Mutating a nanobody against a bacterial oxidative damage protection protein

The target is an oxidative damage protection protein from Pseudomonadota. The binder is a nanobody, numbered sequentially along its chain.

Target sequence: MHTKIMCQHLGSLQTRFDEPPYPGKIGKVVLQYISQEAWQLWLEEQTKLINENRLSPLEHDDRKQLEQKLIHYLGLAGYLDEIQQK

Starting nanobody: QVQLAETGGGLVQPGGARTLSCAASESISKLYSIGWYRQAPGKPRELVAEIYADGEITYGDSLKGRFTISRDNAANTVNLQMNNLAPEDTALYYCNASLWPNLGLHVYWGQGTQVTVSS

Here is the predicted structure of the unmutated complex.
């Protein structure tokens, strides 16, 4: 993978995704604005959050909590609002 | 590693209906999510419908209630019922699954099944 994107989380040109790394609208926004390198940092943070808080990502409330943490960590709220307004 | 196999594509006349089926190599009840995306020529891949492990369903914005996703745990399939099809629904339809986000094996795609709506 050699295609670069101006990663909105890291503020520099980094490796882009070819396919969404996460389902739904979050995946669409990540594909468009977030690099593989930033996503890896989020995955490390997600592991910490799951272990520290004993979260079960398959459980509805925990999944929603993790999604909110994801949105905050990568700064996606504005991009998600733009998709909703189309 | 999750393997996904789509079936049910083909040629359909406008106003017609079709059911797509996705068979998974892993128990679909253990997946983080499983669902359908589509990609029309020259357009980005877009969400059609997704079911999460907790049973929540999300539909793509452009479907106007014409599509219904369901899962059959006994058959280990996820089905997409498509009604009132229009030429705009012509696309390659992909089954998609996500497995536990912190495992490094995040998203799996099938090879896709073509649905073509023409008069």
């Amino acid at each position: 993978m050699h295609t670069k994107i101006m990663c909105q989380h890291l503020g520099s040109l980094q490796t882009r995704f070819d396919e969404p790394p996460y389902p739904g609208k979050i995946g669409k926004v990540v594909l468009q604005y977030i690099s593989q390198e930033a996503w890896q940092l989020w995955l490390e943070e997600q592991t910490k959050l799951i272990n520290e808080n004993r979260l079960s990502p398959l459980e509805h409330d925990d999944r929603k909590q993790l999604e909110q943490k994801l949105i905050h960590y990568l700064g996606l709220a504005g991009y998600l609002d733009e998709i909703q307004q189309k | 590693q999750v393997q996904l196999a789509e079936t049910g594509g083909g040629l359909v006349q406008p106003g017609g209906a079709r059911t797509l089926s996705c068979a998974a190599s892993e128990s679909i009840s253990k997946l983080y999510s499983i669902g359908w995306y589509r990609q029309a020529p020259g357009k980005p891949r877009e969400l059609v419908a997704e079911i999460y492990a907790d049973g929540e369903i999300t539909y793509g914005d452009s479907l106007k209630g014409r599509f219904t996703i369901s899962r059959d745990n006994a058959a280990n399939t996820v089905n997409l019922q498509m009604n009132n099809l229009a030429p705009e629904d012509t696309a390659l339809y992909y089954c998609n699954a996500s497995l536990w986000p912190n495992l490094g094996l995040h998203v799996y795609w099938g090879q896709g099944t073509q649905v073509t709506v023409s008069s």

The target's site includes a proline-rich loop (E19 to G24) followed by K25, a loop around P57 and L58, and helices bearing Q46, I50, H60, R63 and K64. All structures and outcomes here are computed, and none has been tested experimentally. Each candidate mutates the incumbent, the best design so far.

1. Problem: Binder L31 in CDR1 grazes target L58, and Y52 in CDR2 rests against target P23 and R63. Is L31V with Y52M expected to keep, gain or lose binding? Solution: It is likely to lose a great deal. No reliable pose emerges, and either mutation could be responsible.

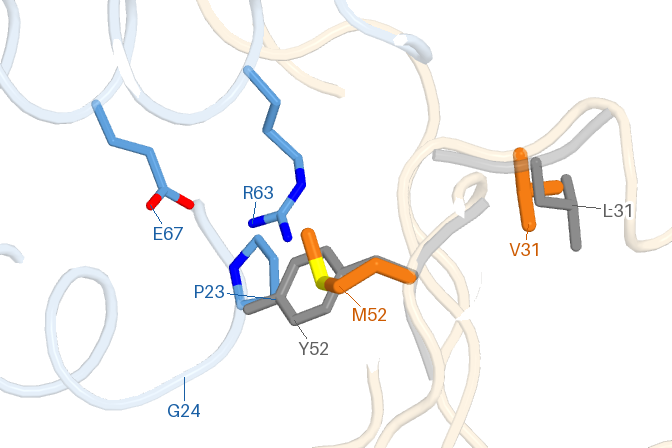
L31V and Y52M overlaid on the earlier pose near target P23, G24, R63 and E67, with old side chains gray, new ones orange and target residues blue. These views use one predicted model apiece and draw its polar contacts as dashes; the discussion ignores those that don't recur across predictions.

2. Problem: Binder Y32 in CDR1 hydrogen-bonds to target Y22 and touches P23, P57, L58 and R63. Is Y32Q, with L31F beside target L58, an improvement or a regression? Solution: A predicted regression, again without a trustworthy pose. Losing a well-surrounded ring may hurt, but the mutations cannot be separated.

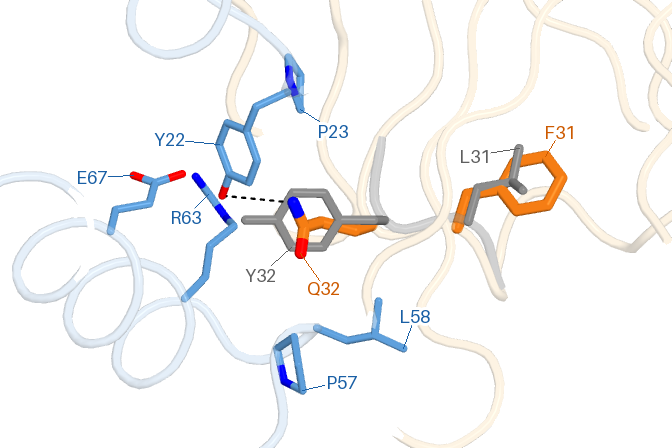
Y32Q and L31F with target Y22, P23, P57, L58, R63 and E67.

3. Problem: Is L31W alone worth it, given how lightly leucine touches target L58? Solution: Probably not; predicted binding falls sharply, and the pose is uncertain. So light a contact does not explain this. L31 may help shape CDR1.

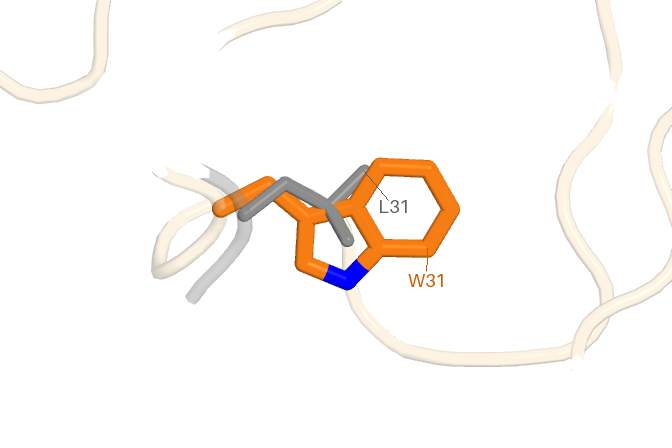
L31W overlaid on the earlier pose.

4. Problem: Binder S98 in CDR3 just brushes target P23. Should S98Y keep, gain or lose binding? Solution: A large gain is predicted. Tyrosine lies along target P21, Y22 and P23 and hydrogen-bonds to the P20 backbone. Aromatic rings pair well with prolines, which probably outweighs the contacts lost between binder Y32 and target P57, and binder V107 and target P21. This becomes the incumbent.

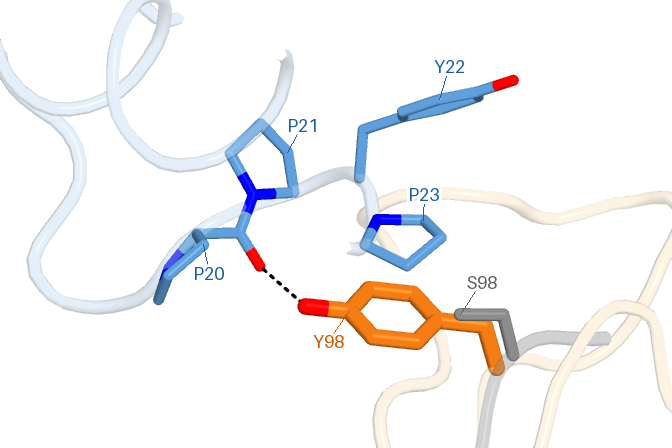
S98Y with target P20, P21, Y22 and P23.

5. Problem: Binder Y32 hydrogen-bonds to target Y22 and touches P23 and R63, while T58 in CDR2 has no stable contact. Is Y32F with T58E an improvement or a regression? Solution: A predicted improvement. F32 gives up the hydrogen bond but keeps the packing and reaches target L58. E58 meets target G24 and K25, bonding to the lysine's backbone. Either could drive the gain, and both carry forward.

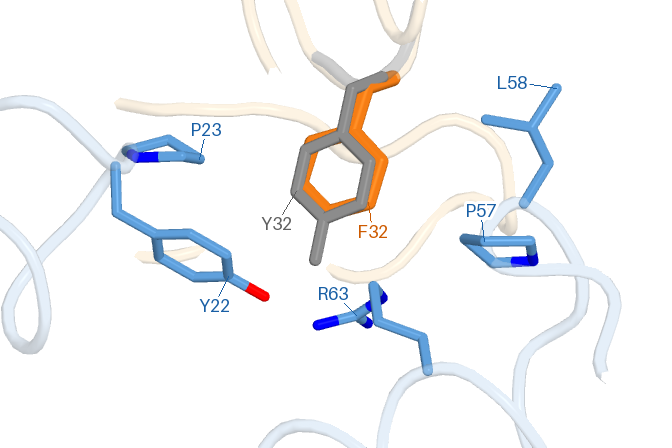
Y32F with target Y22, P23, P57, L58 and R63.

6. Problem: Binder E58 engages target G24 and K25, and Y98 covers target P21 to P23, with hydrogen bonds to the P20 and Y22 backbone. Is reverting both, E58T and Y98S, worthwhile? Solution: Probably not; a steep drop in binding is predicted. T58 loses contact and S98 only skims target P23, suggesting that these short side chains cannot reach enough of the loop.

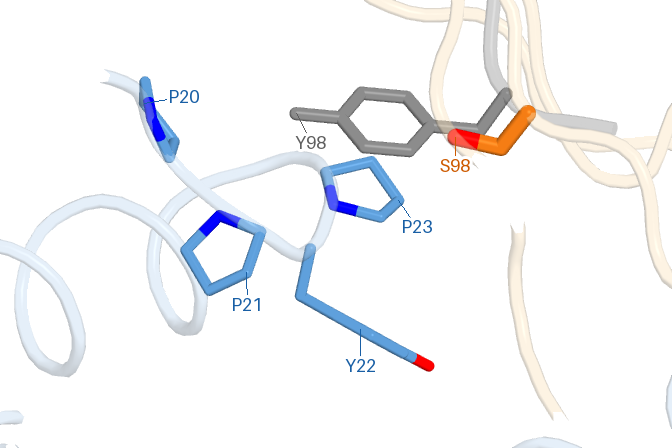
Y98S with target P20, P21, Y22 and P23.

7. Problem: Binder L105 in CDR3 leans on target Y22. Will L105E keep, gain or lose binding? Solution: It is likely to keep it. Glutamate finds no steady partner, but binder W100, P101 and L103 pick up target L66, Y22 and Q40 respectively, perhaps compensating. The incumbent stays.

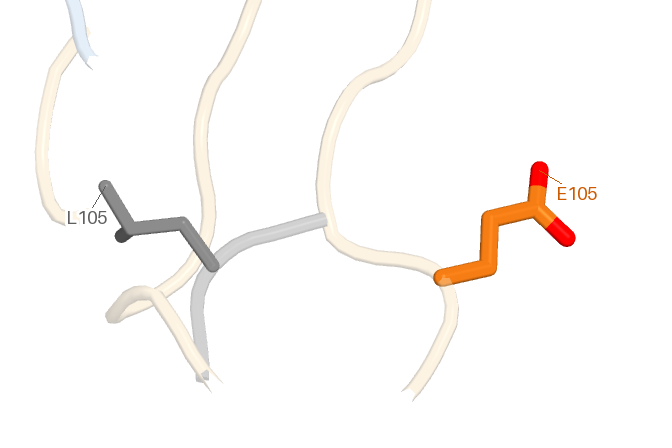
L105E, with the old binder overlaid on the new pose.

8. Problem: Binder P101 in CDR3 has no lasting target contact. Is P101L an improvement or a regression? Solution: A predicted improvement, and the new incumbent. Leucine makes no lasting contact either, so contacts do not explain the gain. Removing proline's backbone constraint may let CDR3 settle better.

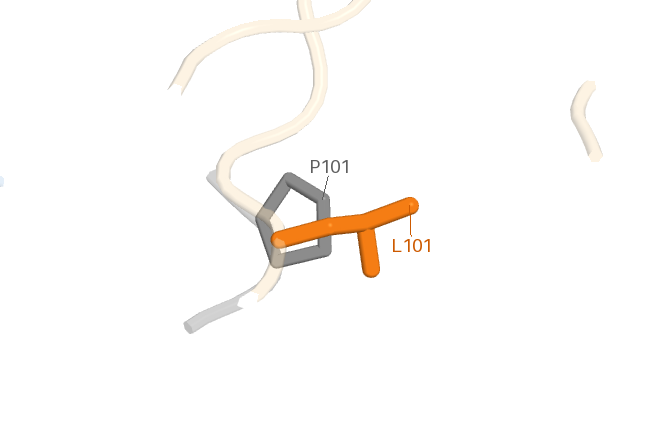
P101L in the binder's CDR3.

9. Problem: Binder E58 now also forms a salt bridge with target K25, while Y98 lines the proline-rich loop. Is E58D with Y98I worth trying? Solution: Probably not; predicted binding falls a long way. D58 keeps the charge but loses contact, plausibly because it is shorter. I98 touches target Y22 and P23 but loses P21 and the backbone bonds. A new salt bridge from binder R45 to target E19 does not rescue the pair.

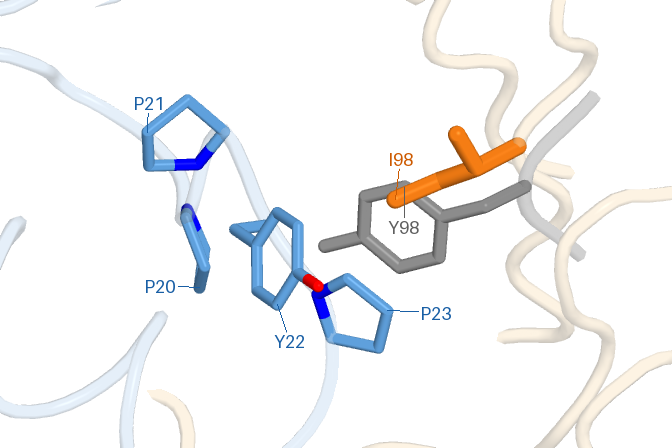
Y98I with target P20, P21, Y22 and P23.

10. Problem: Binder W100 in CDR3 sits against target Q46, I50 and P57. Is W100L expected to keep, gain or lose binding? Solution: It is likely to keep it. Leucine retains only target P57, so a smaller nonpolar contact seems sufficient. The incumbent keeps W100.

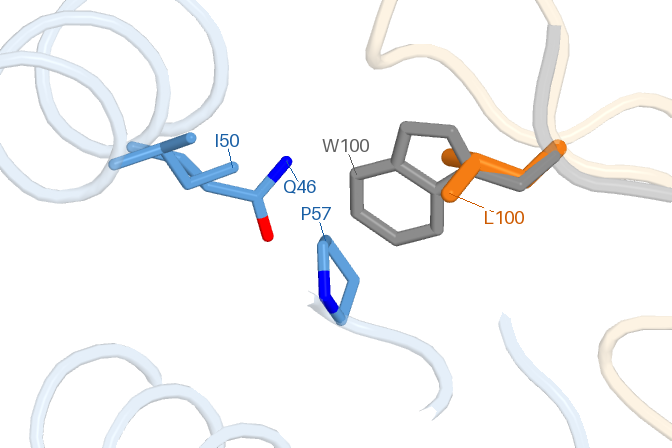
W100L with target Q46, I50 and P57.

11. Problem: Binder Y52 contacts target P23 and R63, and W100 contacts target Q46, I50 and P57. Is Y52F with W100N an improvement or a regression? Solution: A predicted regression. F52 keeps its partners, while polar N100 hardly reaches target P57. That makes N100 a suspect, but binder E58's salt bridge and Y59's backbone bond to target K25 also disappear.

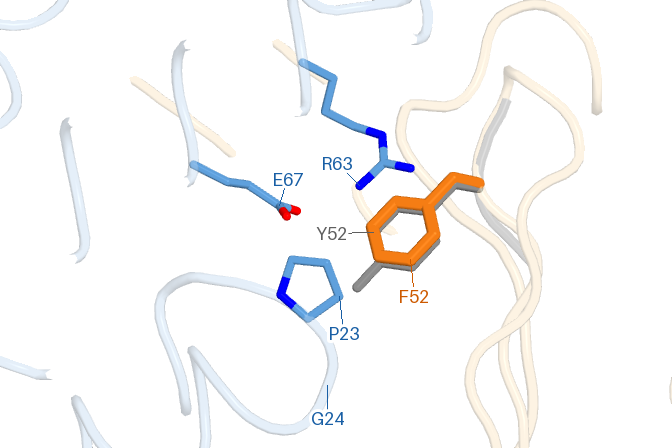
Y52F with target P23, G24, R63 and E67.

12. Problem: Binder V107 in CDR3 touches target E19. Is V107P worth it? Solution: Not for binding; no real change is expected. Proline grazes target E19 and P20, and binder E58 loses its salt bridge to target K25. This edge position seems tolerant, and the incumbent stands.

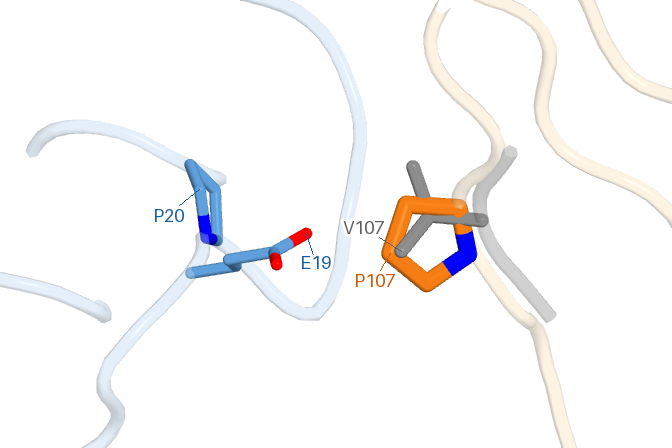
V107P with target E19 and P20.

13. Problem: Binder L31 brushes target L58, and F32 nestles among target Y22, P23, P57 and R63. Will L31G with F32M keep, gain or lose binding? Solution: It is likely to lose heavily. G31 still brushes target L58, but M32 has no stable contact. The pose shifts, and binder E56 loses its salt bridges to target R63 and K64. A looser CDR1, the missing ring or both may be responsible.

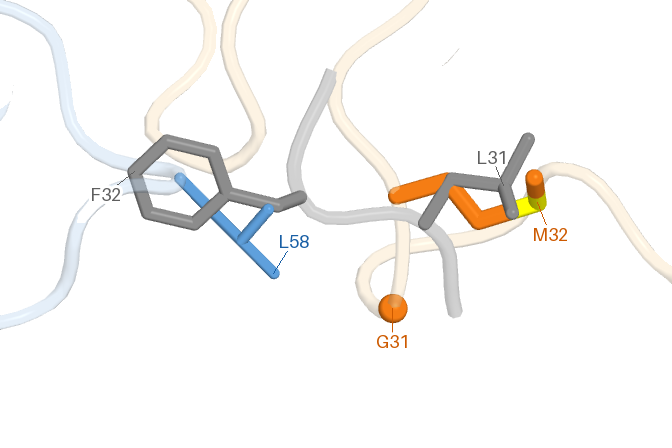
L31G and F32M with target L58, the old binder overlaid on the new pose.

14. Problem: Binder Y98 covers target P21 to P23 and bonds to the loop's backbone. Is Y98Q an improvement or a regression? Solution: A predicted regression. Glutamine keeps target Y22 and P23 but loses P21 and the hydrogen bonds. A flexible polar side chain is probably a poorer match for these rings.

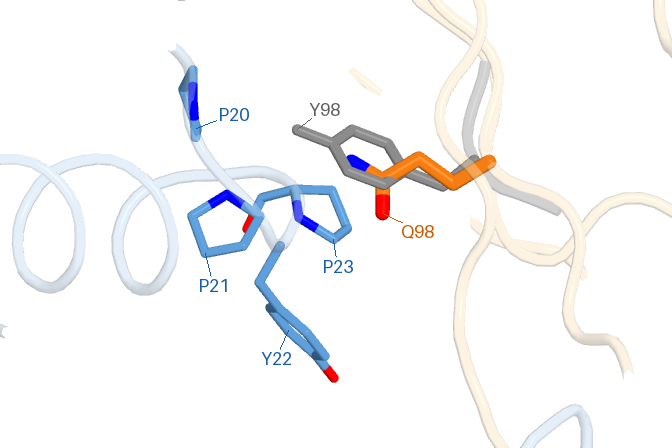
Y98Q with target P20, P21, Y22 and P23.

15. Problem: Binder Y98 lies along the proline-rich loop, and L103 in CDR3 touches target T47. Is Y98M with L103P worthwhile? Solution: Not for binding, which is predicted to stay level. M98 contacts only target Y22 and P23, while P103 forms a backbone hydrogen bond to target Q46. Methionine may suit the rings better than glutamine, or P103 may offset a loss. Neither carries forward.

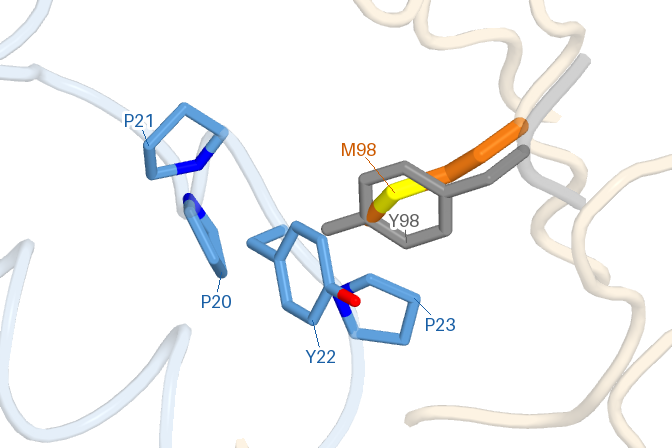
Y98M with target P20, P21, Y22 and P23.

16. Problem: Binder F32 and Y98 both touch target Y22 and P23, with F32 also reaching P57 and R63 and Y98 bonding to the backbone. Should F32L with Y98F keep, gain or lose binding? Solution: It is likely to lose some. L32 trades target P57 and R63 for L58. F98 keeps its packing but, lacking a hydroxyl, loses the hydrogen bonds. Binder Y37 also loses its bond to target G24. Either mutation could account for the drop.

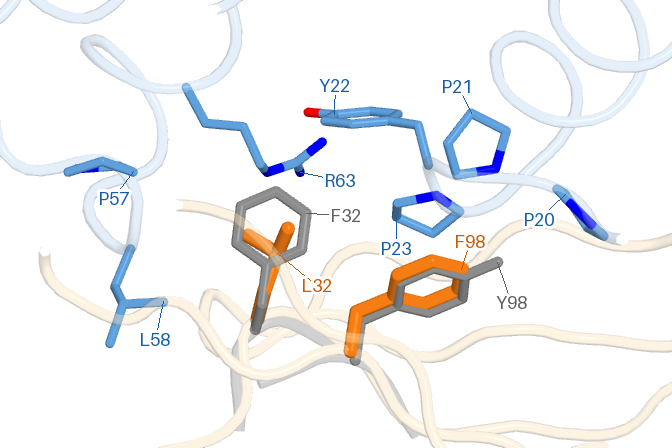
F32L and Y98F with target P20 to P23, P57, L58 and R63.

17. Problem: Binder I28 in CDR1 makes no steady target contact. Is I28V an improvement or a regression? Solution: Neither; it is predicted to perform on par. Valine also stays clear of the target, as might be expected of so small a trim. The incumbent remains.

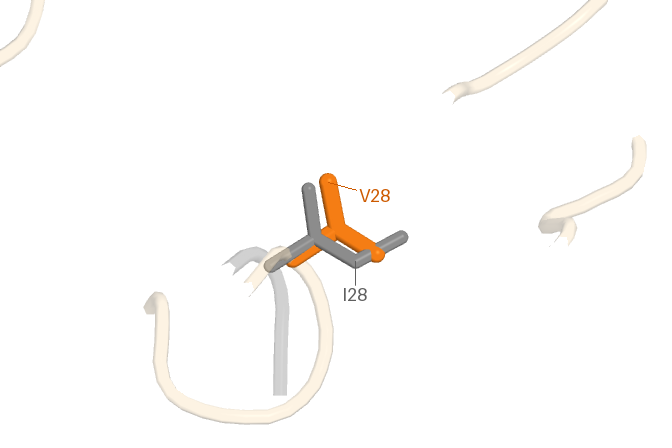
I28V in the binder's CDR1.

18. Problem: Binder D54 in CDR2 hydrogen-bonds to target H60 and forms a salt bridge with R63, while W100 rests on target Q46, I50 and P57. Is D54Y with W100Q worth it? Solution: Probably not; predicted binding drops sharply. Y54 touches target H60 and R63 without either polar bond, and Q100 merely skims target P57 and L58. Lost charge pairing and lost nonpolar contact may both contribute.

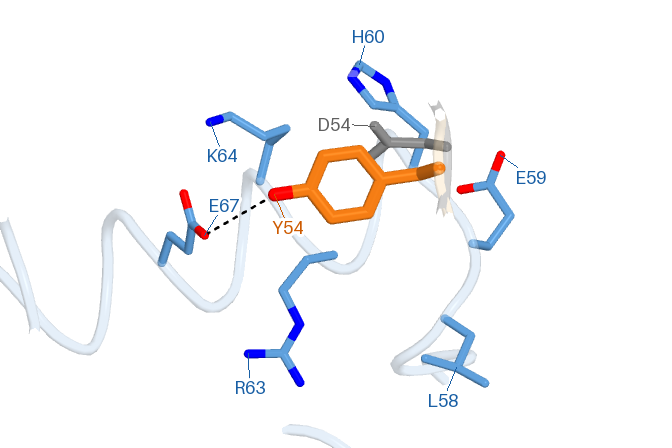
D54Y with target L58, E59, H60, R63, K64 and E67.

The best design is candidate 8, carrying Y32F, T58E, S98Y and P101L. It is predicted to bind far better than the start, with a confidently modelled interface.

Final nanobody: QVQLAETGGGLVQPGGARTLSCAASESISKLFSIGWYRQAPGKPRELVAEIYADGEIEYGDSLKGRFTISRDNAANTVNLQMNNLAPEDTALYYCNAYLWLNLGLHVYWGQGTQVTVSS

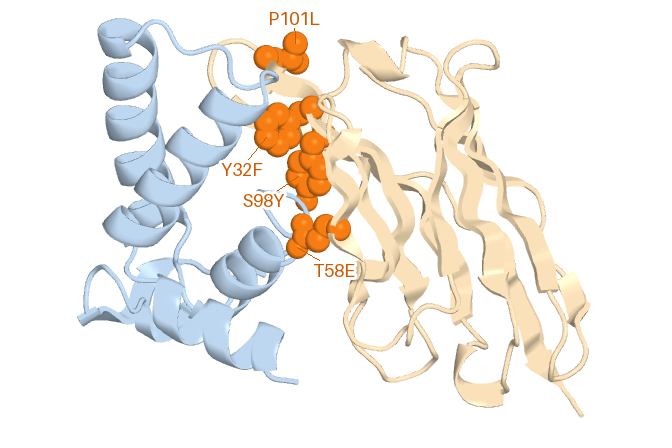
The final complex, with the target pale blue, the binder pale orange and mutated side chains as orange spheres.

What does this target want? The predictions favor aromatic rings around its proline-rich loop. Tyrosine at binder position 98 has the clearest support, combining packing with backbone hydrogen bonds, and binder F32 and Y52 bridge target P23 and R63. The favored design also sets acids against the target's basic residues: binder D54 and E56 at R63, E56 at K64, and E58 and D61 at K25, although none of these is tested alone.

In CDR3, the predictions favor leucine over proline at 101 and accept tryptophan or leucine at 100, while 105 and 107 tolerate the changes tried. They argue against serine or glutamine at 98, and against replacing L31, since every candidate that does so fares worse. On evidence from paired mutations only, they also discourage losing the ring at 32 or 52, removing the acid at 54, shortening E58 or putting a polar amide at 100.